Client: What is the target, and where does the binder sit?

Consultant: It is a bacterial peptidase A2 domain-containing protein. The site combines an exposed strand with neighbouring loops and a short helix.

Client: Here is the target sequence: MIFQYTRSPAFPKLRGGLPLIEITLCHQDRKRNVSALVDSGAAMSVLPYDIGVELGFAWNEQTVPVSVGGVLKNTPAYGVLVYGELASFPSVELVFAWVRQPSKDVRTILGQMNFFQHYKITFEGYDEIFEIVPRGTLHRHQ

And the starting minibinder, our initial lead: MSSRQLPAIRQMIILSEKSKGKIRSKVEYDGNIITVYVRYKGREEEFSKDYDPSDEEDISDTLDELAKEVLKKFGLIN

Folding the sequences together gives this model.
């Protein structure tokens, strides 16, 4: 599926905008549609604190601390499992670093481990588009 | 830290600056392989490298090495 880059006030000098997608995040019986940055430079996907709460995670019950790079390197984080629903593709299980910062201060990020492991992703920045295709589509029956 | 965020966009900017806007490229991530497809003055070339997707420094370094290969192939750097 082809996606258009989205203009962002946080990156006003970036002519074509950012590779943002809308993805529905699901945990148990809860769902939240979020705008997420497709960031090939991030090793871990990042889930803002309040979004994890809305999906039903409890911070004090988490047992898997994880590390996040970059500007979040000193932010407490826990590994959580969340299902992602993107376009008409089959749902995939995603690993997020659930961080102790709210969505007003940190963006949902889809990183290499493991969003890019589920999808082949091609960035065509000059045309201000990017493509996302499920990996192994030749073996899918849905 | 900007060198690690959005490295495909960073690579596009570098290639554009060194070629005076004449390189067109796309960057594909498929498993643990990065492929850069380039077009410059009617020539089409393809460059690939394996990378460690769990290592943000390796992700960035891999794209930098691919950019150097492109620029060397087209005689835009030594």
């Amino acid at each position: 599926m082809i996606f258009q880059y989205t203009r962002s006030p946080a990156f006003p000098k970036l002519r074509g905008g950012l590779p943002l997608i809308e993805i529905t995040l699901c945990h148990q019986d809860r769902k939240r549609n979020v705008s997420a940055l497709v960031d090939s430079g991030a090793a871990m996907s990042v889930l803002p604190y309040d979004i994890g709460v809305e999906l039903g995670f409890a911070w004090n019950e988490q047992t898997v601390p994880v590390s996040v790079g970059g500007v979040l390197k000193n932010t407490p984080a826990y590994g959580v499992l969340v299902y992602g629903e993107l376009a008409s593709f089959p749902s995939v299980e995603l690993v997020f670093a659930w961080v102790r910062q709210p969505s007003k201060d940190v963006r949902t990020i889809l990183g290499q481990m493991n969003f890019f492991q589920h999808y082949k992703i091609t960035f065509e920045g000059y045309d201000e588009i990017f493509e996302i295709v499920p990996r192994g589509t030749l073996h899918r029956h849905q | 830290m900007s060198s690690r965020q959005l490295p495909a966009i960073r690579q596009m900017i570098i290639l554009s600056e060194k070629s005076k806007g004449k390189i067109r490229s796309k960057v594909e991530y498929d498993g643990n392989i990065i492929t850069v497809y380039v077009r410059y003055k009617g020539r089409e070339e393809e460059f690939s490298k394996d990378y460690d997707p769990s290592d943000e420094e390796d992700i960035s370094d891999t794209l930098d090495e691919l950019a150097k290969e492109v620029l060397k192939k087209f005689g835009l750097i030594n």

Consultant: The structures and binding effects that follow may be believable, but all are computed, not measured.

Client: The first round makes the binder substitution Ser54→Asn, in a loop.

Consultant: It is predicted to be damaging. Serine only grazes the target's Ala43 and Met113, while asparagine rests against Met113. Added contact need not improve fit.

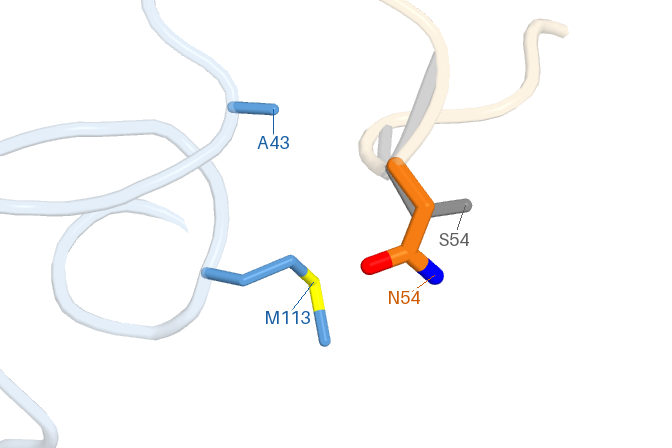
Ser54→Asn near target Ala43 and Met113, with the old side chain gray, the new one orange and target residues blue. Each close-up shows one of several predicted models, with close polar atoms joined by dashes; only those that persist from model to model count as bonds in the text.

Client: What about Ile9→Leu, in the first helix?

Consultant: That is predicted to be tolerated, with no real change. Isoleucine lies against the target's Tyr5, whereas leucine just brushes its Leu14, so the Tyr5 contact seems dispensable.

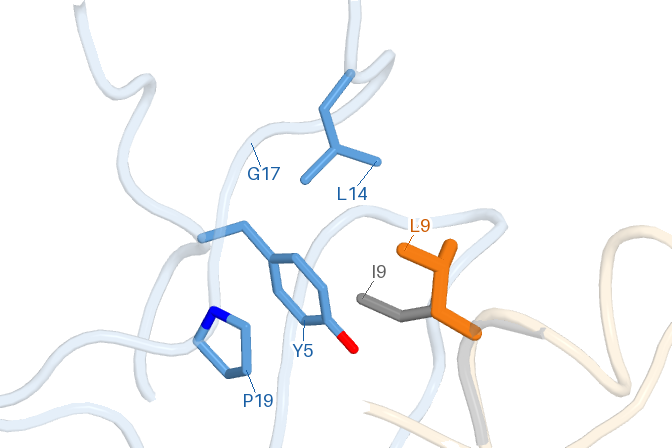
Ile9→Leu with target Tyr5, Leu14, Gly17 and Pro19.

Client: And Arg24→Gln, on the first strand?

Consultant: By the score, it is inferior. Both side chains touch the target's Tyr126, but binder Met12 loses its packing and backbone hydrogen bond there, despite new contacts elsewhere. Arginine's length or charge may matter.

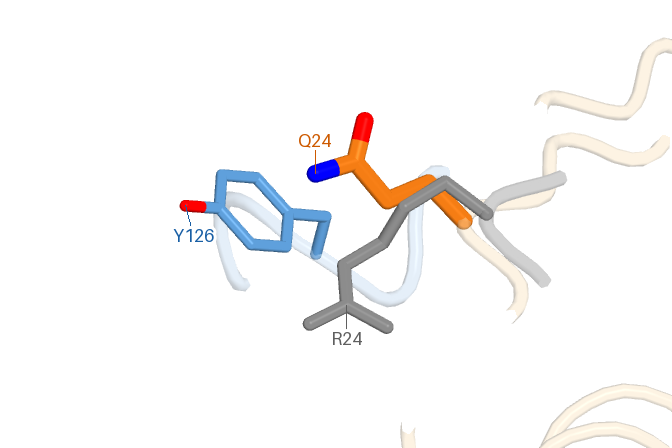
Arg24→Gln beside target Tyr126.

Client: How does Ser54→Leu fare?

Consultant: The prediction is that it is damaging. Like asparagine, leucine presses on the target's Met113. Polar and greasy replacements both lose, suggesting this loop prefers a small residue.

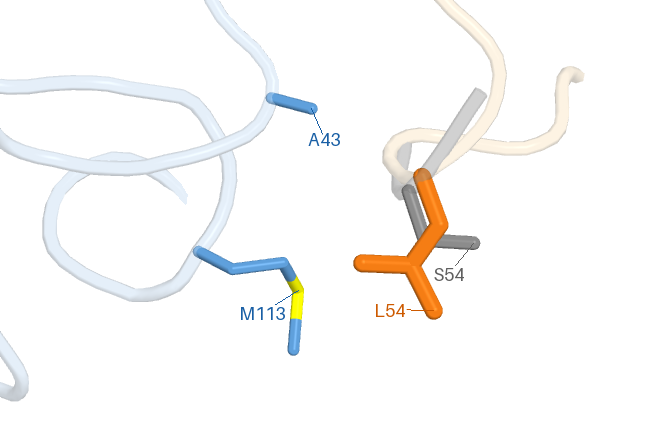
Ser54→Leu near target Ala43 and Met113.

Client: What of Asn32→Gln, in the loop after the first strand?

Consultant: It is level with the current lead, so predicted to be tolerated. Either amide only skims the target's Gln117, and a new hydrogen bond from binder Gly31's backbone to that residue brings no evident benefit.

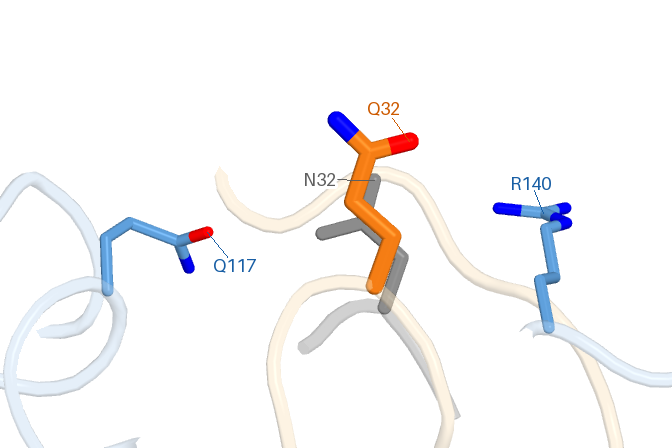
Asn32→Gln with target Gln117 and Arg140.

Client: Next is Pro7→Thr, early in the first helix.

Consultant: This one is inferior by the score. Proline nestles against the target's Ser40 and Gly41, which threonine hardly reaches. The rigid ring may also help start the helix.

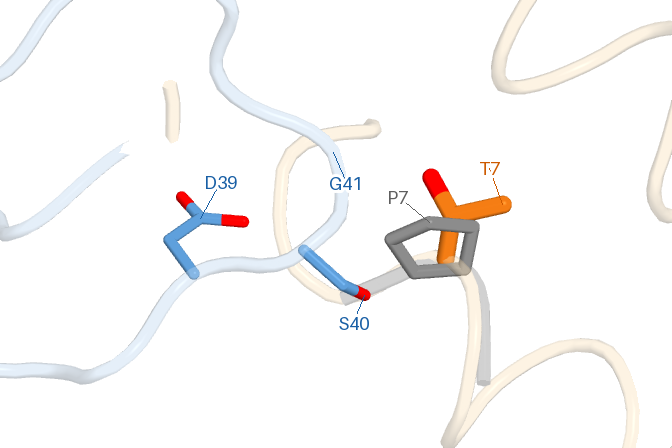
Pro7→Thr with target Asp39, Ser40 and Gly41.

Client: And Lys18→Phe, further along that helix?

Consultant: It is predicted to be advantageous and becomes the current lead. Neither residue holds a lasting target contact, so the interface offers no explanation. An effect within the binder is possible.

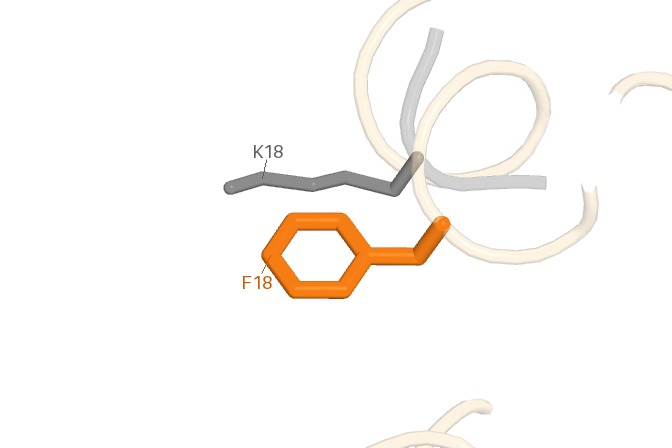
Lys18→Phe, with no target residue close enough to draw.

Client: What does Glu56→Val do, in the second helix?

Consultant: It is predicted to be severely damaging. Glutamate lies along the target's Ala42 and Ala43 and hydrogen-bonds to the Ala43 backbone. Valine, short and nonpolar, cannot make that bond and only grazes the target's Gly41 and Ala43.

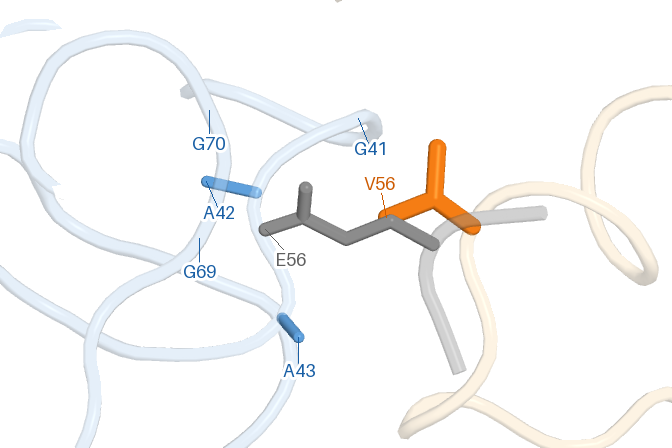
Glu56→Val with target Gly41, Ala42, Ala43, Gly69 and Gly70.

Client: How about Tyr29→Arg, on the first strand?

Consultant: That is far inferior by the score. Tyrosine packs against the target's Ser40, Phe116 and Phe123, hydrogen-bonds to Ser40, and pairs backbones with Ile121. Arginine keeps no stable contact, and the binder docks differently. A flexible, charged chain probably suits this aromatic patch poorly.

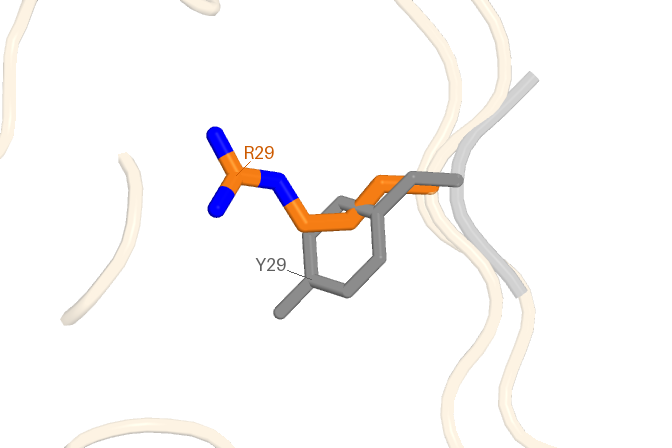
Tyr29→Arg, with the old binder laid onto the new pose and no target residue close enough to draw.

Client: Then Met12→Phe, in the first helix?

Consultant: Superior by the score, it joins Phe18 in the current lead. Methionine touches the target's Gly125 and Tyr126, with a backbone hydrogen bond to the latter, while phenylalanine has no persistent target contact. The pose shifts, however: binder Ile13 meets target Gly125, binder Ser16 meets target Tyr126, and binder Glu17 forms a salt bridge with target Arg15. The gain plausibly comes from this reseating of the helix.

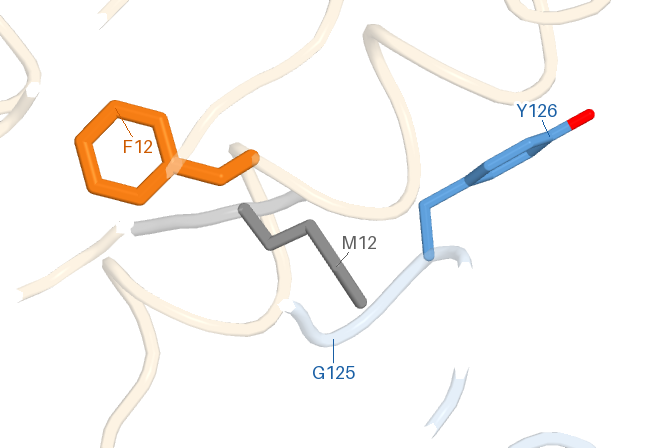
Met12→Phe with target Gly125 and Tyr126.

Client: What happens with Ile9→Thr?

Consultant: It is predicted to be tolerated, leaving the current lead in place. Isoleucine now just brushes the target's Ser40, while threonine rests on its Phe123 to no net effect. Position 9 appears permissive.

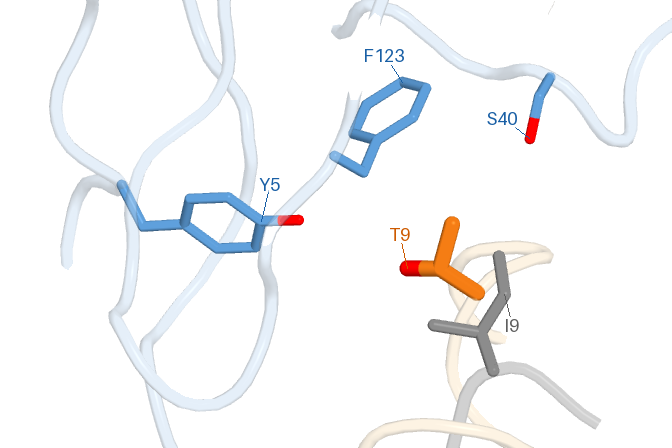
Ile9→Thr with target Tyr5, Ser40 and Phe123.

Client: And Gln5→Glu, in the opening loop?

Consultant: The substitution is predicted to be advantageous, so the current lead now carries Glu5, Phe12 and Phe18. At this stage neither glutamine nor glutamate touches the target consistently, so contacts do not explain the gain.

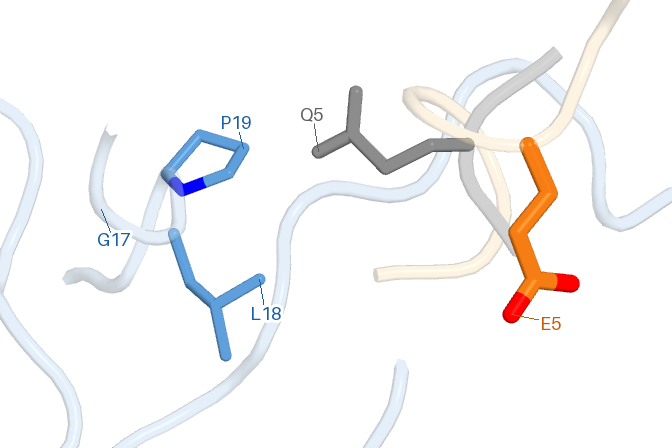
Gln5→Glu with target Gly17, Leu18 and Pro19.

Client: What about Arg24→Ile?

Consultant: The score makes it inferior. In the current lead, arginine both lies against the target's Tyr126 and forms a salt bridge with its Asp127. Isoleucine does neither, the pose shifts, and binder Glu17 also leaves Tyr126.

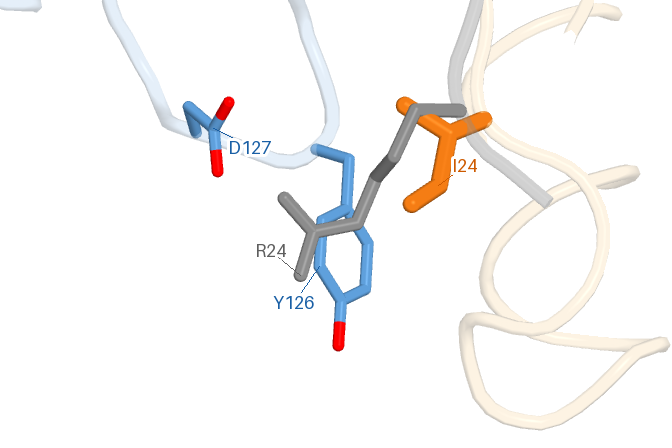
Arg24→Ile with target Tyr126 and Asp127.

Client: Suppose we reverse an earlier round with Phe18→Lys.

Consultant: Reverting is predicted to be damaging. Position 18 still stays clear of the target, but binder Ile13, Ser16 and Glu17 lose their packing on target Gly125 and Tyr126, while binder Gly21 gains a backbone hydrogen bond to Tyr126. Phenylalanine may help position the helix indirectly.

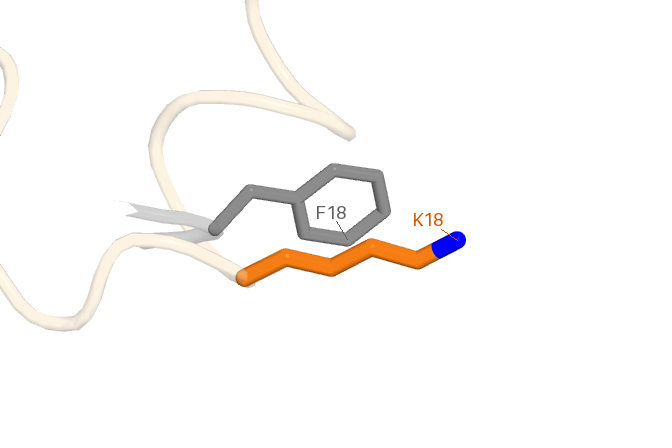
Phe18→Lys, with no target residue close enough to draw.

Client: How does Gly31→Thr do, in the loop after the first strand?

Consultant: It comes out inferior by the score. Glycine scarcely meets the target's Gln117 and Arg135; threonine hydrogen-bonds to Arg135, and binder Asn32 gains a bond to Gln117. Those additions do not explain a loss, but the loop may need glycine's backbone freedom.

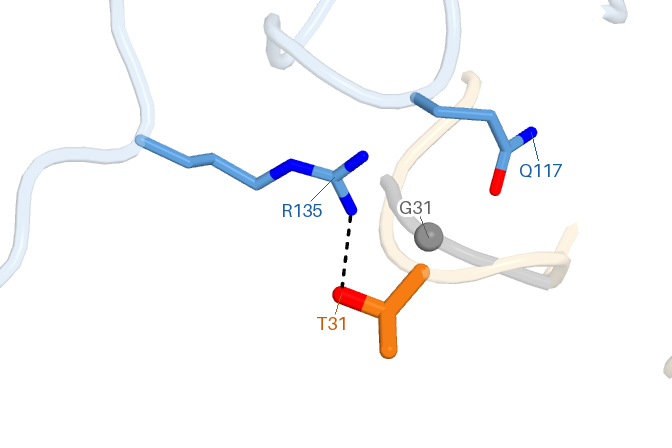
Gly31→Thr with target Gln117 and Arg135.

Client: And Arg24→Tyr?

Consultant: Tyrosine here is predicted to be damaging. Arginine's contacts with the target's Tyr126 and Asp127 vanish, the pose moves, and binder Glu17 again loses Tyr126. Amide, aliphatic and aromatic replacements all fall short, pointing to a need for a long, positive side chain.

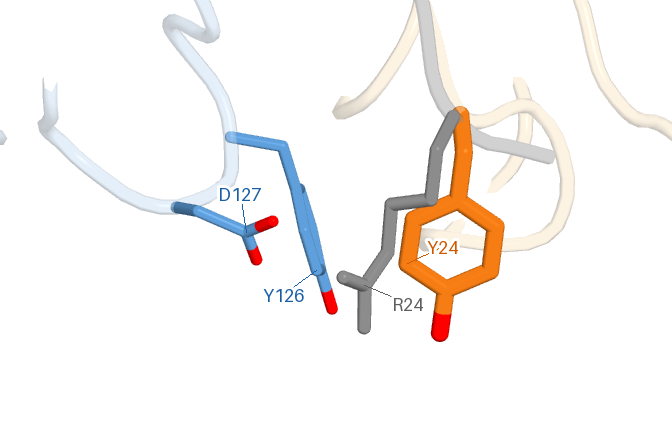
Arg24→Tyr with target Tyr126 and Asp127.

Client: What about Glu56→Asp?

Consultant: Aspartate is inferior by the score, though less drastically than valine. It keeps the packing and hydrogen bond with the target's Ala43 but loses Ala42. The pose shifts, bringing binder Ile59 onto Ala43 and taking binder Glu28 off target Thr122. Reach seems to matter alongside the carboxylate.

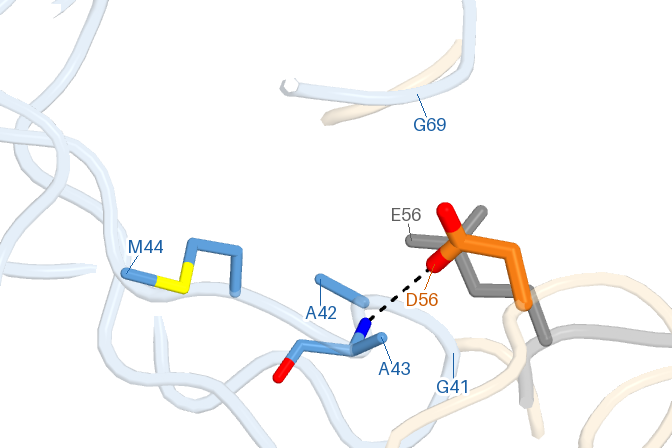
Glu56→Asp with target Gly41, Ala42, Ala43, Met44 and Gly69.

Client: Which design is best overall?

Consultant: The one with Gln5→Glu + Met12→Phe + Lys18→Phe, far superior to the start by the score, with a confidently predicted interface. Its sequence is: MSSRELPAIRQFIILSEFSKGKIRSKVEYDGNIITVYVRYKGREEEFSKDYDPSDEEDISDTLDELAKEVLKKFGLIN

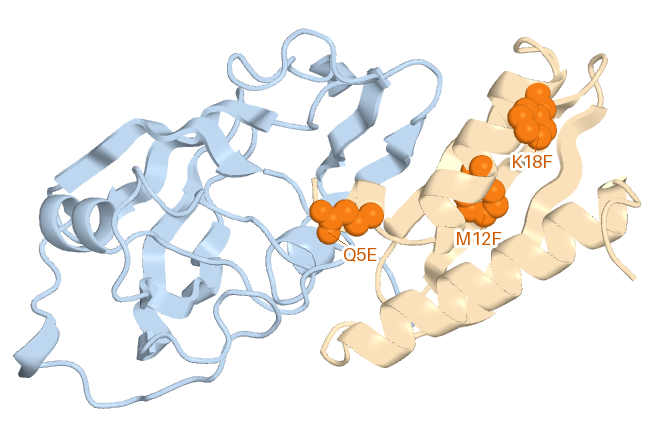
The final complex, target pale blue and binder pale orange, with side chains that differ from the start as orange spheres.

Client: So what does this target want from a binder?

Consultant: The predictions favor a strand whose Val27 and Tyr29 pair backbones with target Phe123 and Ile121, with the tyrosine ring against target Phe116 and Phe123. They favor a long acid at binder position 56, reaching the target's Ala43 backbone, and arginine at 24, facing target Tyr126 and Asp127.

Support, not tested by substitution, comes from binder Glu17 and Asp30 bridging to target Arg15 and Arg135, and from binder Tyr51, Pro53 and Ile59 gathering around target Gln112. Binder Glu5, Phe12 and Phe18 are favored without steady target contact, while positions 9 and 32 accept the changes tried.

In the binder, the predictions argue against replacing Tyr29 with arginine, shortening Glu56, removing Arg24's charge, enlarging Ser54 or Gly31, and trading Pro7 for threonine.